Student: The target is the HTH-type transcriptional regulator MgrA from Pirellulaceae. How can a nanobody grip a site where acidic and basic side chains surround an exposed tryptophan?

Target: MSDTNHQSLADEIGKKNAFSSPQQEAYLNLARTYENLSTKFSHLFKQHGLSAPQYNALRILRGEGRPLQIYQIAERMITRQTDITRLIERLEKSDLIKRERCEEDRRVVWITLTPTARRKLKRLDGPLESLHSQQFQGLSKAELSQLNQLLFRARKPS

Starting nanobody: QVQLQESGGGLVQAGGSLRLSCAASGQTSRIFFIGWFRQAPGKEREFVALIRKKDGQTYYADSVQGRFTISRDNAETTVYLQMNSLKPEDTAVYYCAAYQASRKRPGQPFSYWGQGTQVTVSS

Tutor: It has to accommodate both charge and nonpolar surface. All structures and binding changes here are computed predictions, not measurements. Numbering runs sequentially along each chain.

Student: The first step mutates R to G at position 30, Q to K at 57 and P to S at 109. Binder R30 forms a salt bridge with target E104, Q57 has no steady partner, and P109 grazes target Q69, Y71, Q72 and W110.

Tutor: Predicted binding is about unchanged, so the starting design remains the parent. The E104 bridge disappears, but binder K57 pairs with target E100, perhaps compensating.

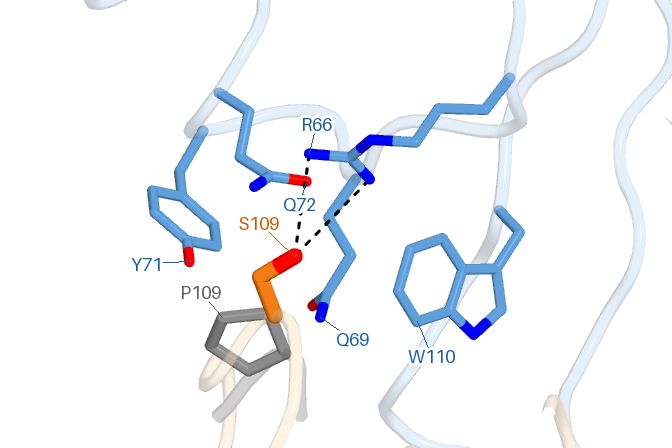
P to S at 109 near target Q69, Y71 and W110, with the old side chain gray, the new orange and target residues blue. Dashes in these pictures mark polar contacts in a single prediction; the discussion ignores those that don't recur across predictions.

Student: What about F to Y at 33, Y to W at 59, P to S at 106 and F to K at 110? These touch target P67 and W110; R66, P67 and T112; R107; and, faintly, R66, respectively.

Tutor: That is a poorer predicted binder. Binder Y33 adds a hydrogen bond to target E100 and W59 keeps its neighbors, but S106 loses target R107, which may outweigh the gain.

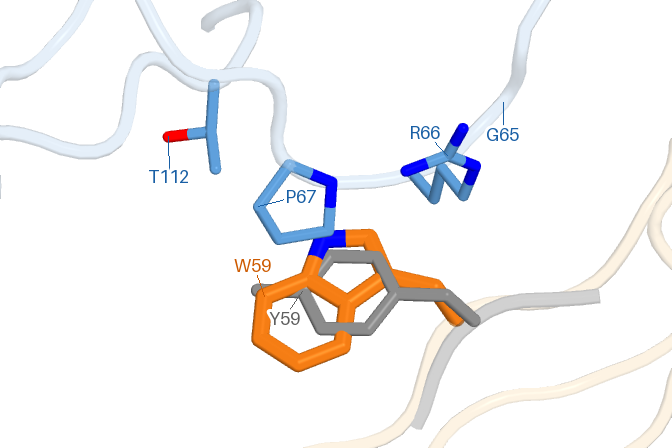
Y to W at 59 beside target R66, P67 and T112.

Student: Next come F to W at 32, F to Q at 33, Y to A at 99 and Q to G at 108. The three aromatics all lean on target W110, while binder Q108 brushes target Q69.

Tutor: This is predicted to weaken binding greatly, with no reliable placement. Glutamine and alanine probably strip nonpolar cover from the tryptophan.

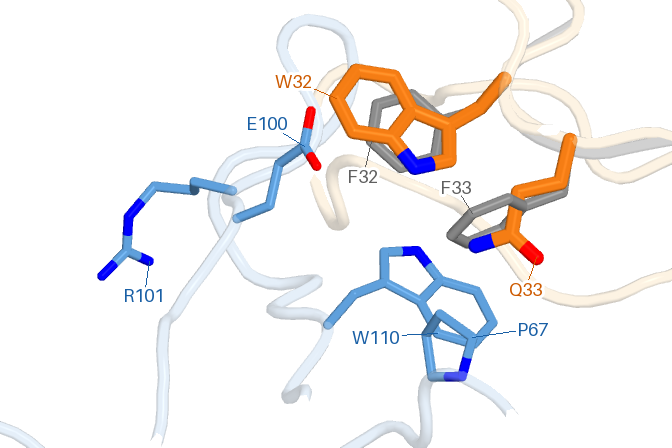
F to W at 32 and F to Q at 33, overlaid on the parent's pose near target E100 and W110.

Student: And F to Y at 32, R to L at 52, K to Y at 54 and A to I at 101? Binder F32 lies against target E100 and W110, R52 and K54 pair with target E100, and A101 touches target E104.

Tutor: The set is predicted to be very harmful, leaving the docking uncertain. Removing both positive partners of E100 could contribute.

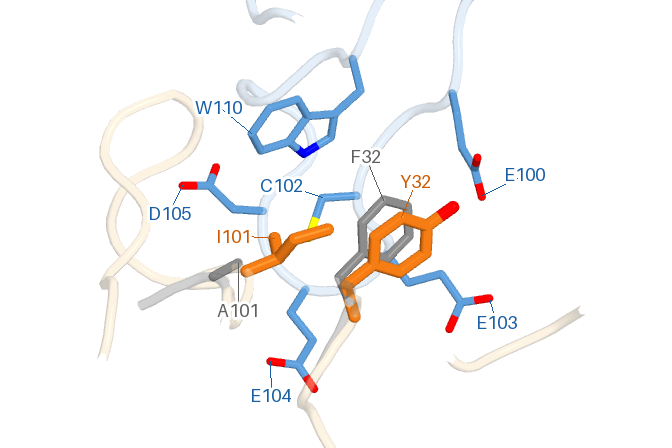
F to Y at 32 and A to I at 101, overlaid on the parent's pose near target E100, E104 and W110.

Student: Suppose we take F to L at 32, Q to Y at 108 and S to I at 111, where the serine has no steady contact?

Tutor: This is predicted to strengthen binding and becomes the parent. Binder L32 shifts to target C102 and E104, Y108 skims target Y71, D105 and V108, and I111 finds no partner. Binder L50 now meets target R66, and Y99 trades target W110 for a hydrogen bond to R66. Leucine may fit better than a flat ring, though no mutation is isolated.

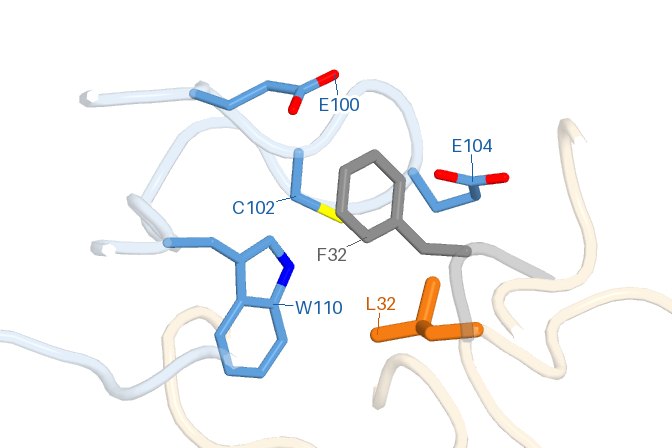
F to L at 32 among target E100, C102, E104 and W110.

Student: From there, consider R to Q at 30, L to M at 50, Y to D at 59 and Y to K at 108. Binder R30 now hydrogen-bonds to the backbone of target E104, and both L50 and Y59 rest on target R66.

Tutor: The result is a much poorer predicted binder with no trustworthy arrangement. Aspartate could complement arginine's charge, but probably cannot replace a ring's broad contact.

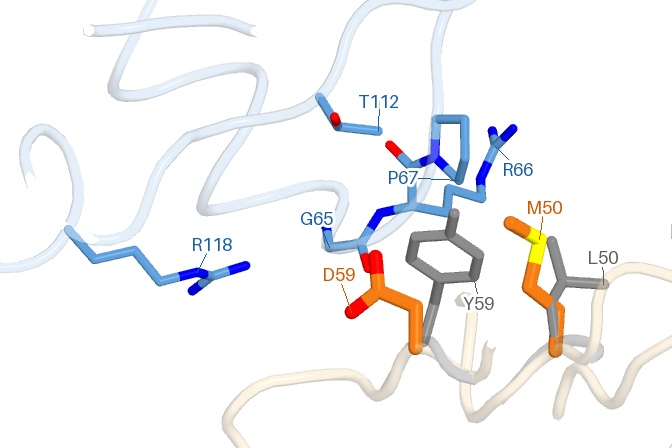
Y to D at 59 and L to M at 50, overlaid on the parent's pose near target R66 and P67.

Student: How about R to W at 30, L to Y at 32, L to Q at 50 and Y to M at 59? The first two touch target E104, the others target R66.

Tutor: Predicted binding weakens sharply, and no dependable complex emerges. Disturbing both patches together may be too much.

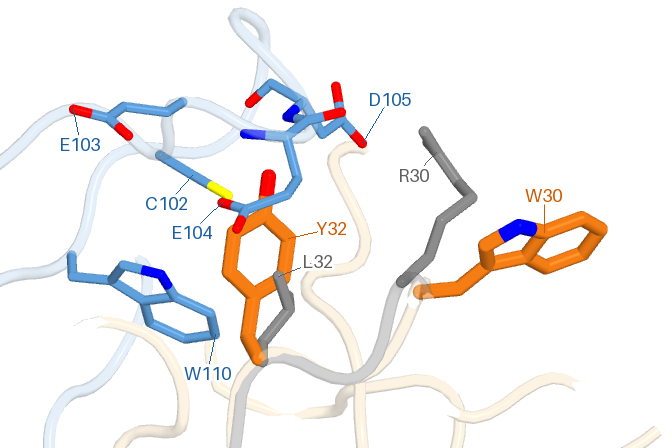
L to Y at 32 and R to W at 30, overlaid on the parent's pose near target C102 and E104.

Student: Then R to P at 30, L to I at 32 and R to Y at 52? Again the first two contact target E104, while binder R52 bridges to target E100.

Tutor: These too are predicted to be very harmful, with the orientation unresolved. Proline and a beta-branched isoleucine might together strain CDR1, the first binding loop.

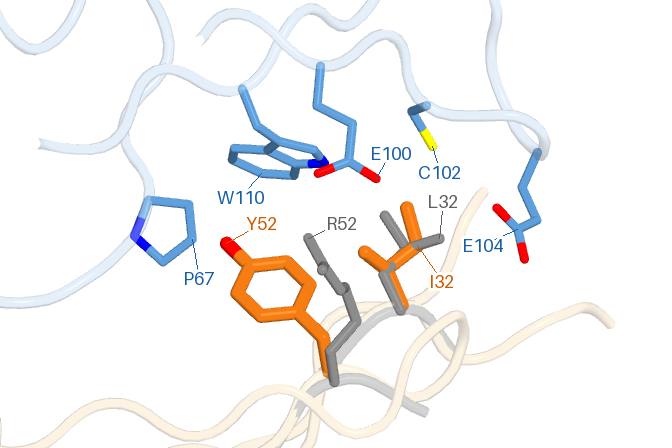
L to I at 32 and R to Y at 52, overlaid on the parent's pose near target E100, C102 and E104.

Student: What of R to Y at both 30 and 52, with Y to F at 99? The originals bond to target E104, E100 and R66, respectively.

Tutor: They are predicted to be harmless, and the parent stays. The nanobody sits differently: its Y30 hydrogen-bonds to target E104, Y52 meets target K98, and F99 lies against target R66 and P67. The E100 bridge therefore seems dispensable in another pose.

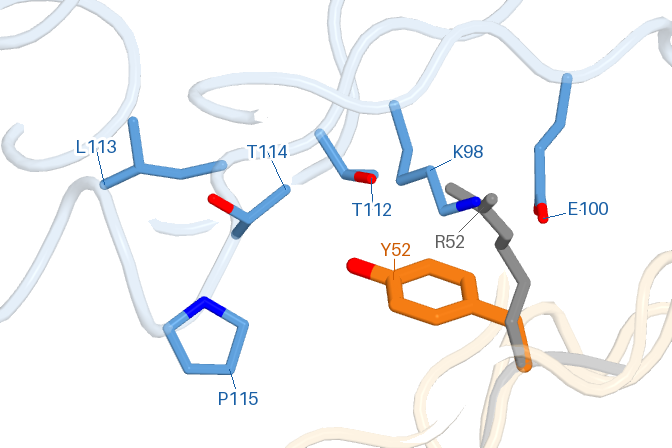
R to Y at 52 near target K98 and E100, with the parent overlaid on the new pose.

Student: Now L to I at 32, Y to I at 99 and P to G at 106, whose partners are target C102 and E104, R66, and R107, respectively?

Tutor: That is predicted to weaken binding. Binder I32 adds target W110, but I99 and G106 make only glancing contacts, and G107 loses its backbone hydrogen bonds to target Q69 and D105. Without proline, CDR3, the third binding loop, may be too flexible.

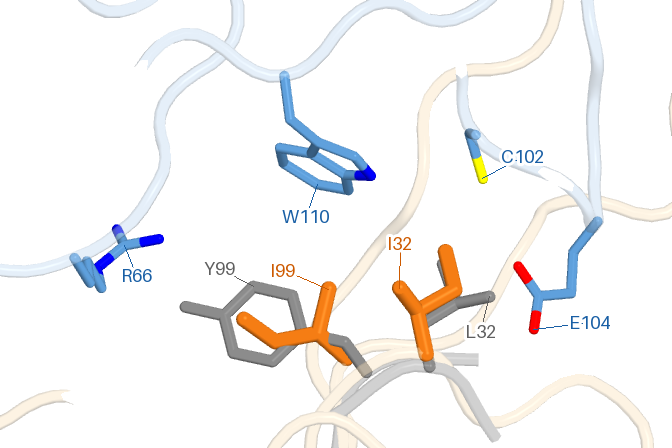
L to I at 32 and Y to I at 99 near target R66, C102 and W110.

Student: Take Y to D at 59, G to N at 107 and Y to V at 108. Binder Y59 covers target R66 and P67, G107 makes those backbone bonds, and Y108 grazes target Y71.

Tutor: This is a far poorer predicted binder, with no convincing fit. Glycine may allow a backbone shape that a side chain hinders.

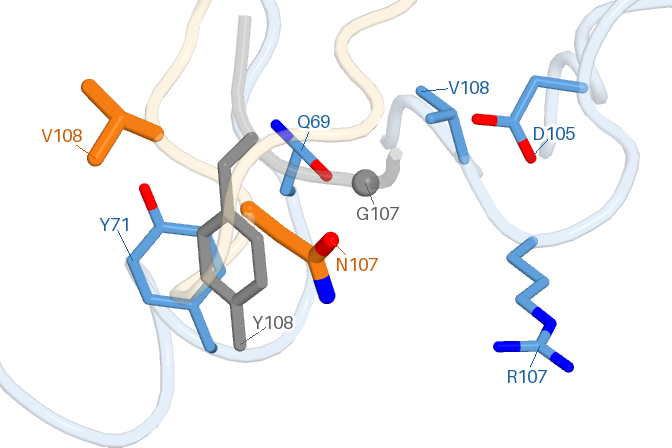
G to N at 107 and Y to V at 108 near target Q69, Y71 and D105.

Student: And L to M at 32, R to Y at 52, Y to F at 59 and G to A at 107? Their partners include target C102, E100, P67 and Q69, respectively.

Tutor: A large loss of binding is predicted, and the placement is doubtful. Glycine's replacement is again a suspect, among several.

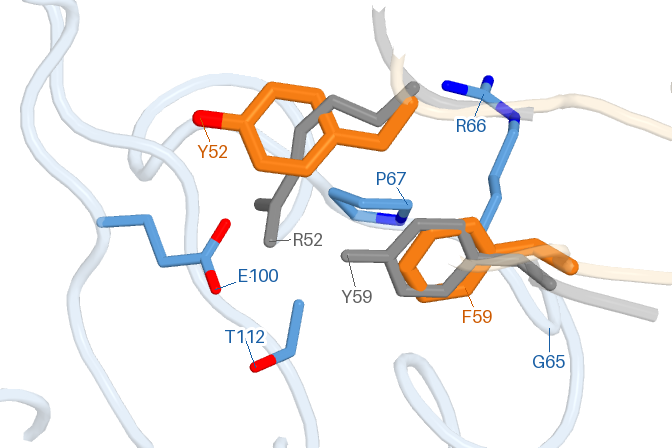
Y to F at 59 and R to Y at 52 near target R66, P67 and E100.

Student: What about R to S at 30, L to I at 32, Y to H at 99 and P to S at 106, which contact target E104, C102, R66 and R107?

Tutor: They are predicted to weaken binding severely, without a credible pose. Losing the proline may again matter, though it always changes in company.

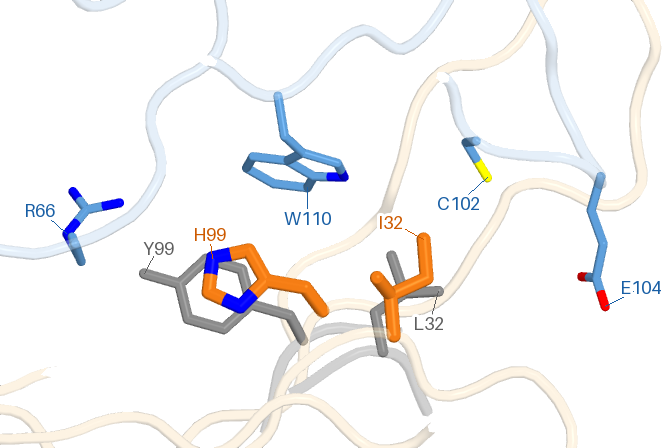
L to I at 32 and Y to H at 99 near target R66, C102 and W110.

Student: Consider R to S at 52, Y to E at 59, P to R at 106 and Y to W at 108. These currently touch target E100, P67, R107 and, lightly, Y71.

Tutor: The combination is predicted to be very harmful, and no docking is reliable. Arginine at 106 could repel target R107, and glutamate removes the ring over P67.

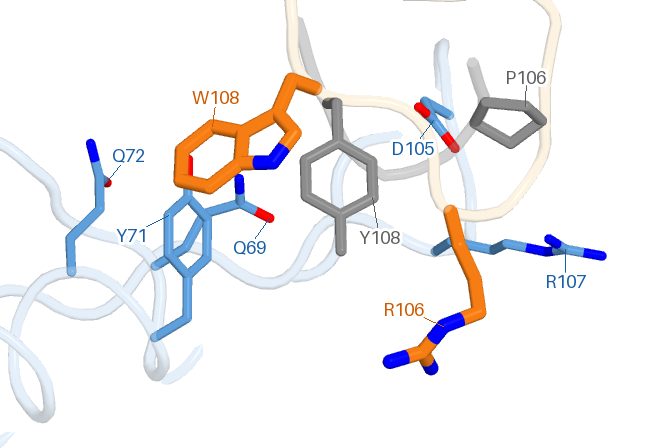
Y to W at 108 and P to R at 106, overlaid on the parent's pose near target Y71, D105 and R107.

Student: And Y to I at 99, A to L at 101, S to D at 102 and P to S at 109? The originals contact target R66; E104; D105, faintly; and V108 and W110.

Tutor: This is predicted to be helpful and becomes the parent. Binder I99 settles on target W110, which L32 also reaches. L101 spans target E104 and D105, while D102 has no steady partner. S109 hydrogen-bonds to target Q69 and Y71 through backbone contacts, adding another bond to Q69; unlike proline, serine has a backbone NH to donate. Binder D62 also pairs with target R118. Both I99 and S109 appeared earlier without a gain, so their value probably depends on their neighbors.

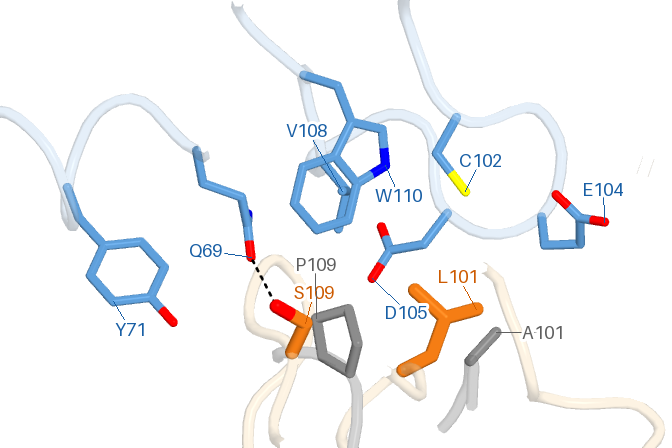
P to S at 109 and A to L at 101 near target Q69, Y71, E104 and W110.

Student: Which design is best overall, and what does this target want?

Tutor: This last one, a far better predicted binder than the start, with a confidently modelled interface. It carries L32, I99, L101, D102, Y108, S109 and I111.

Final nanobody: QVQLQESGGGLVQAGGSLRLSCAASGQTSRILFIGWFRQAPGKEREFVALIRKKDGQTYYADSVQGRFTISRDNAETTVYLQMNSLKPEDTAVYYCAAIQLDRKRPGYSFIYWGQGTQVTVSS

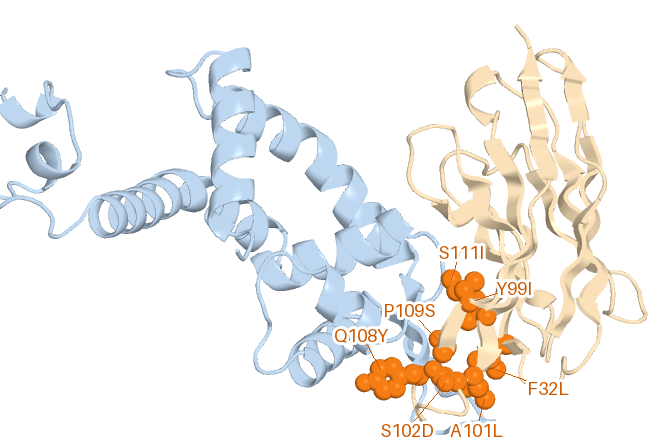
The whole final complex, with the target pale blue, the binder pale orange and changed side chains as orange spheres.

Tutor: The predictions favor nonpolar cover for target W110 from binder L32, F33 and I99, and for target R66 and P67 from binder F37, F47, L50 and Y59. Charges complement each other where binder R52 meets target E100 and binder D62 meets target R118. In CDR3, they favor leucine at 101 against target E104 and D105, proline at 106 against target R107, tyrosine at 108 against target Y71, and glycine at 107 and serine at 109 for hydrogen bonds around target Q69.

They disfavor replacing binder Y59, P106 or G107, or putting tyrosine or tryptophan at 32. Every such variant is a poorer predicted binder, although grouped mutations leave individual blame uncertain.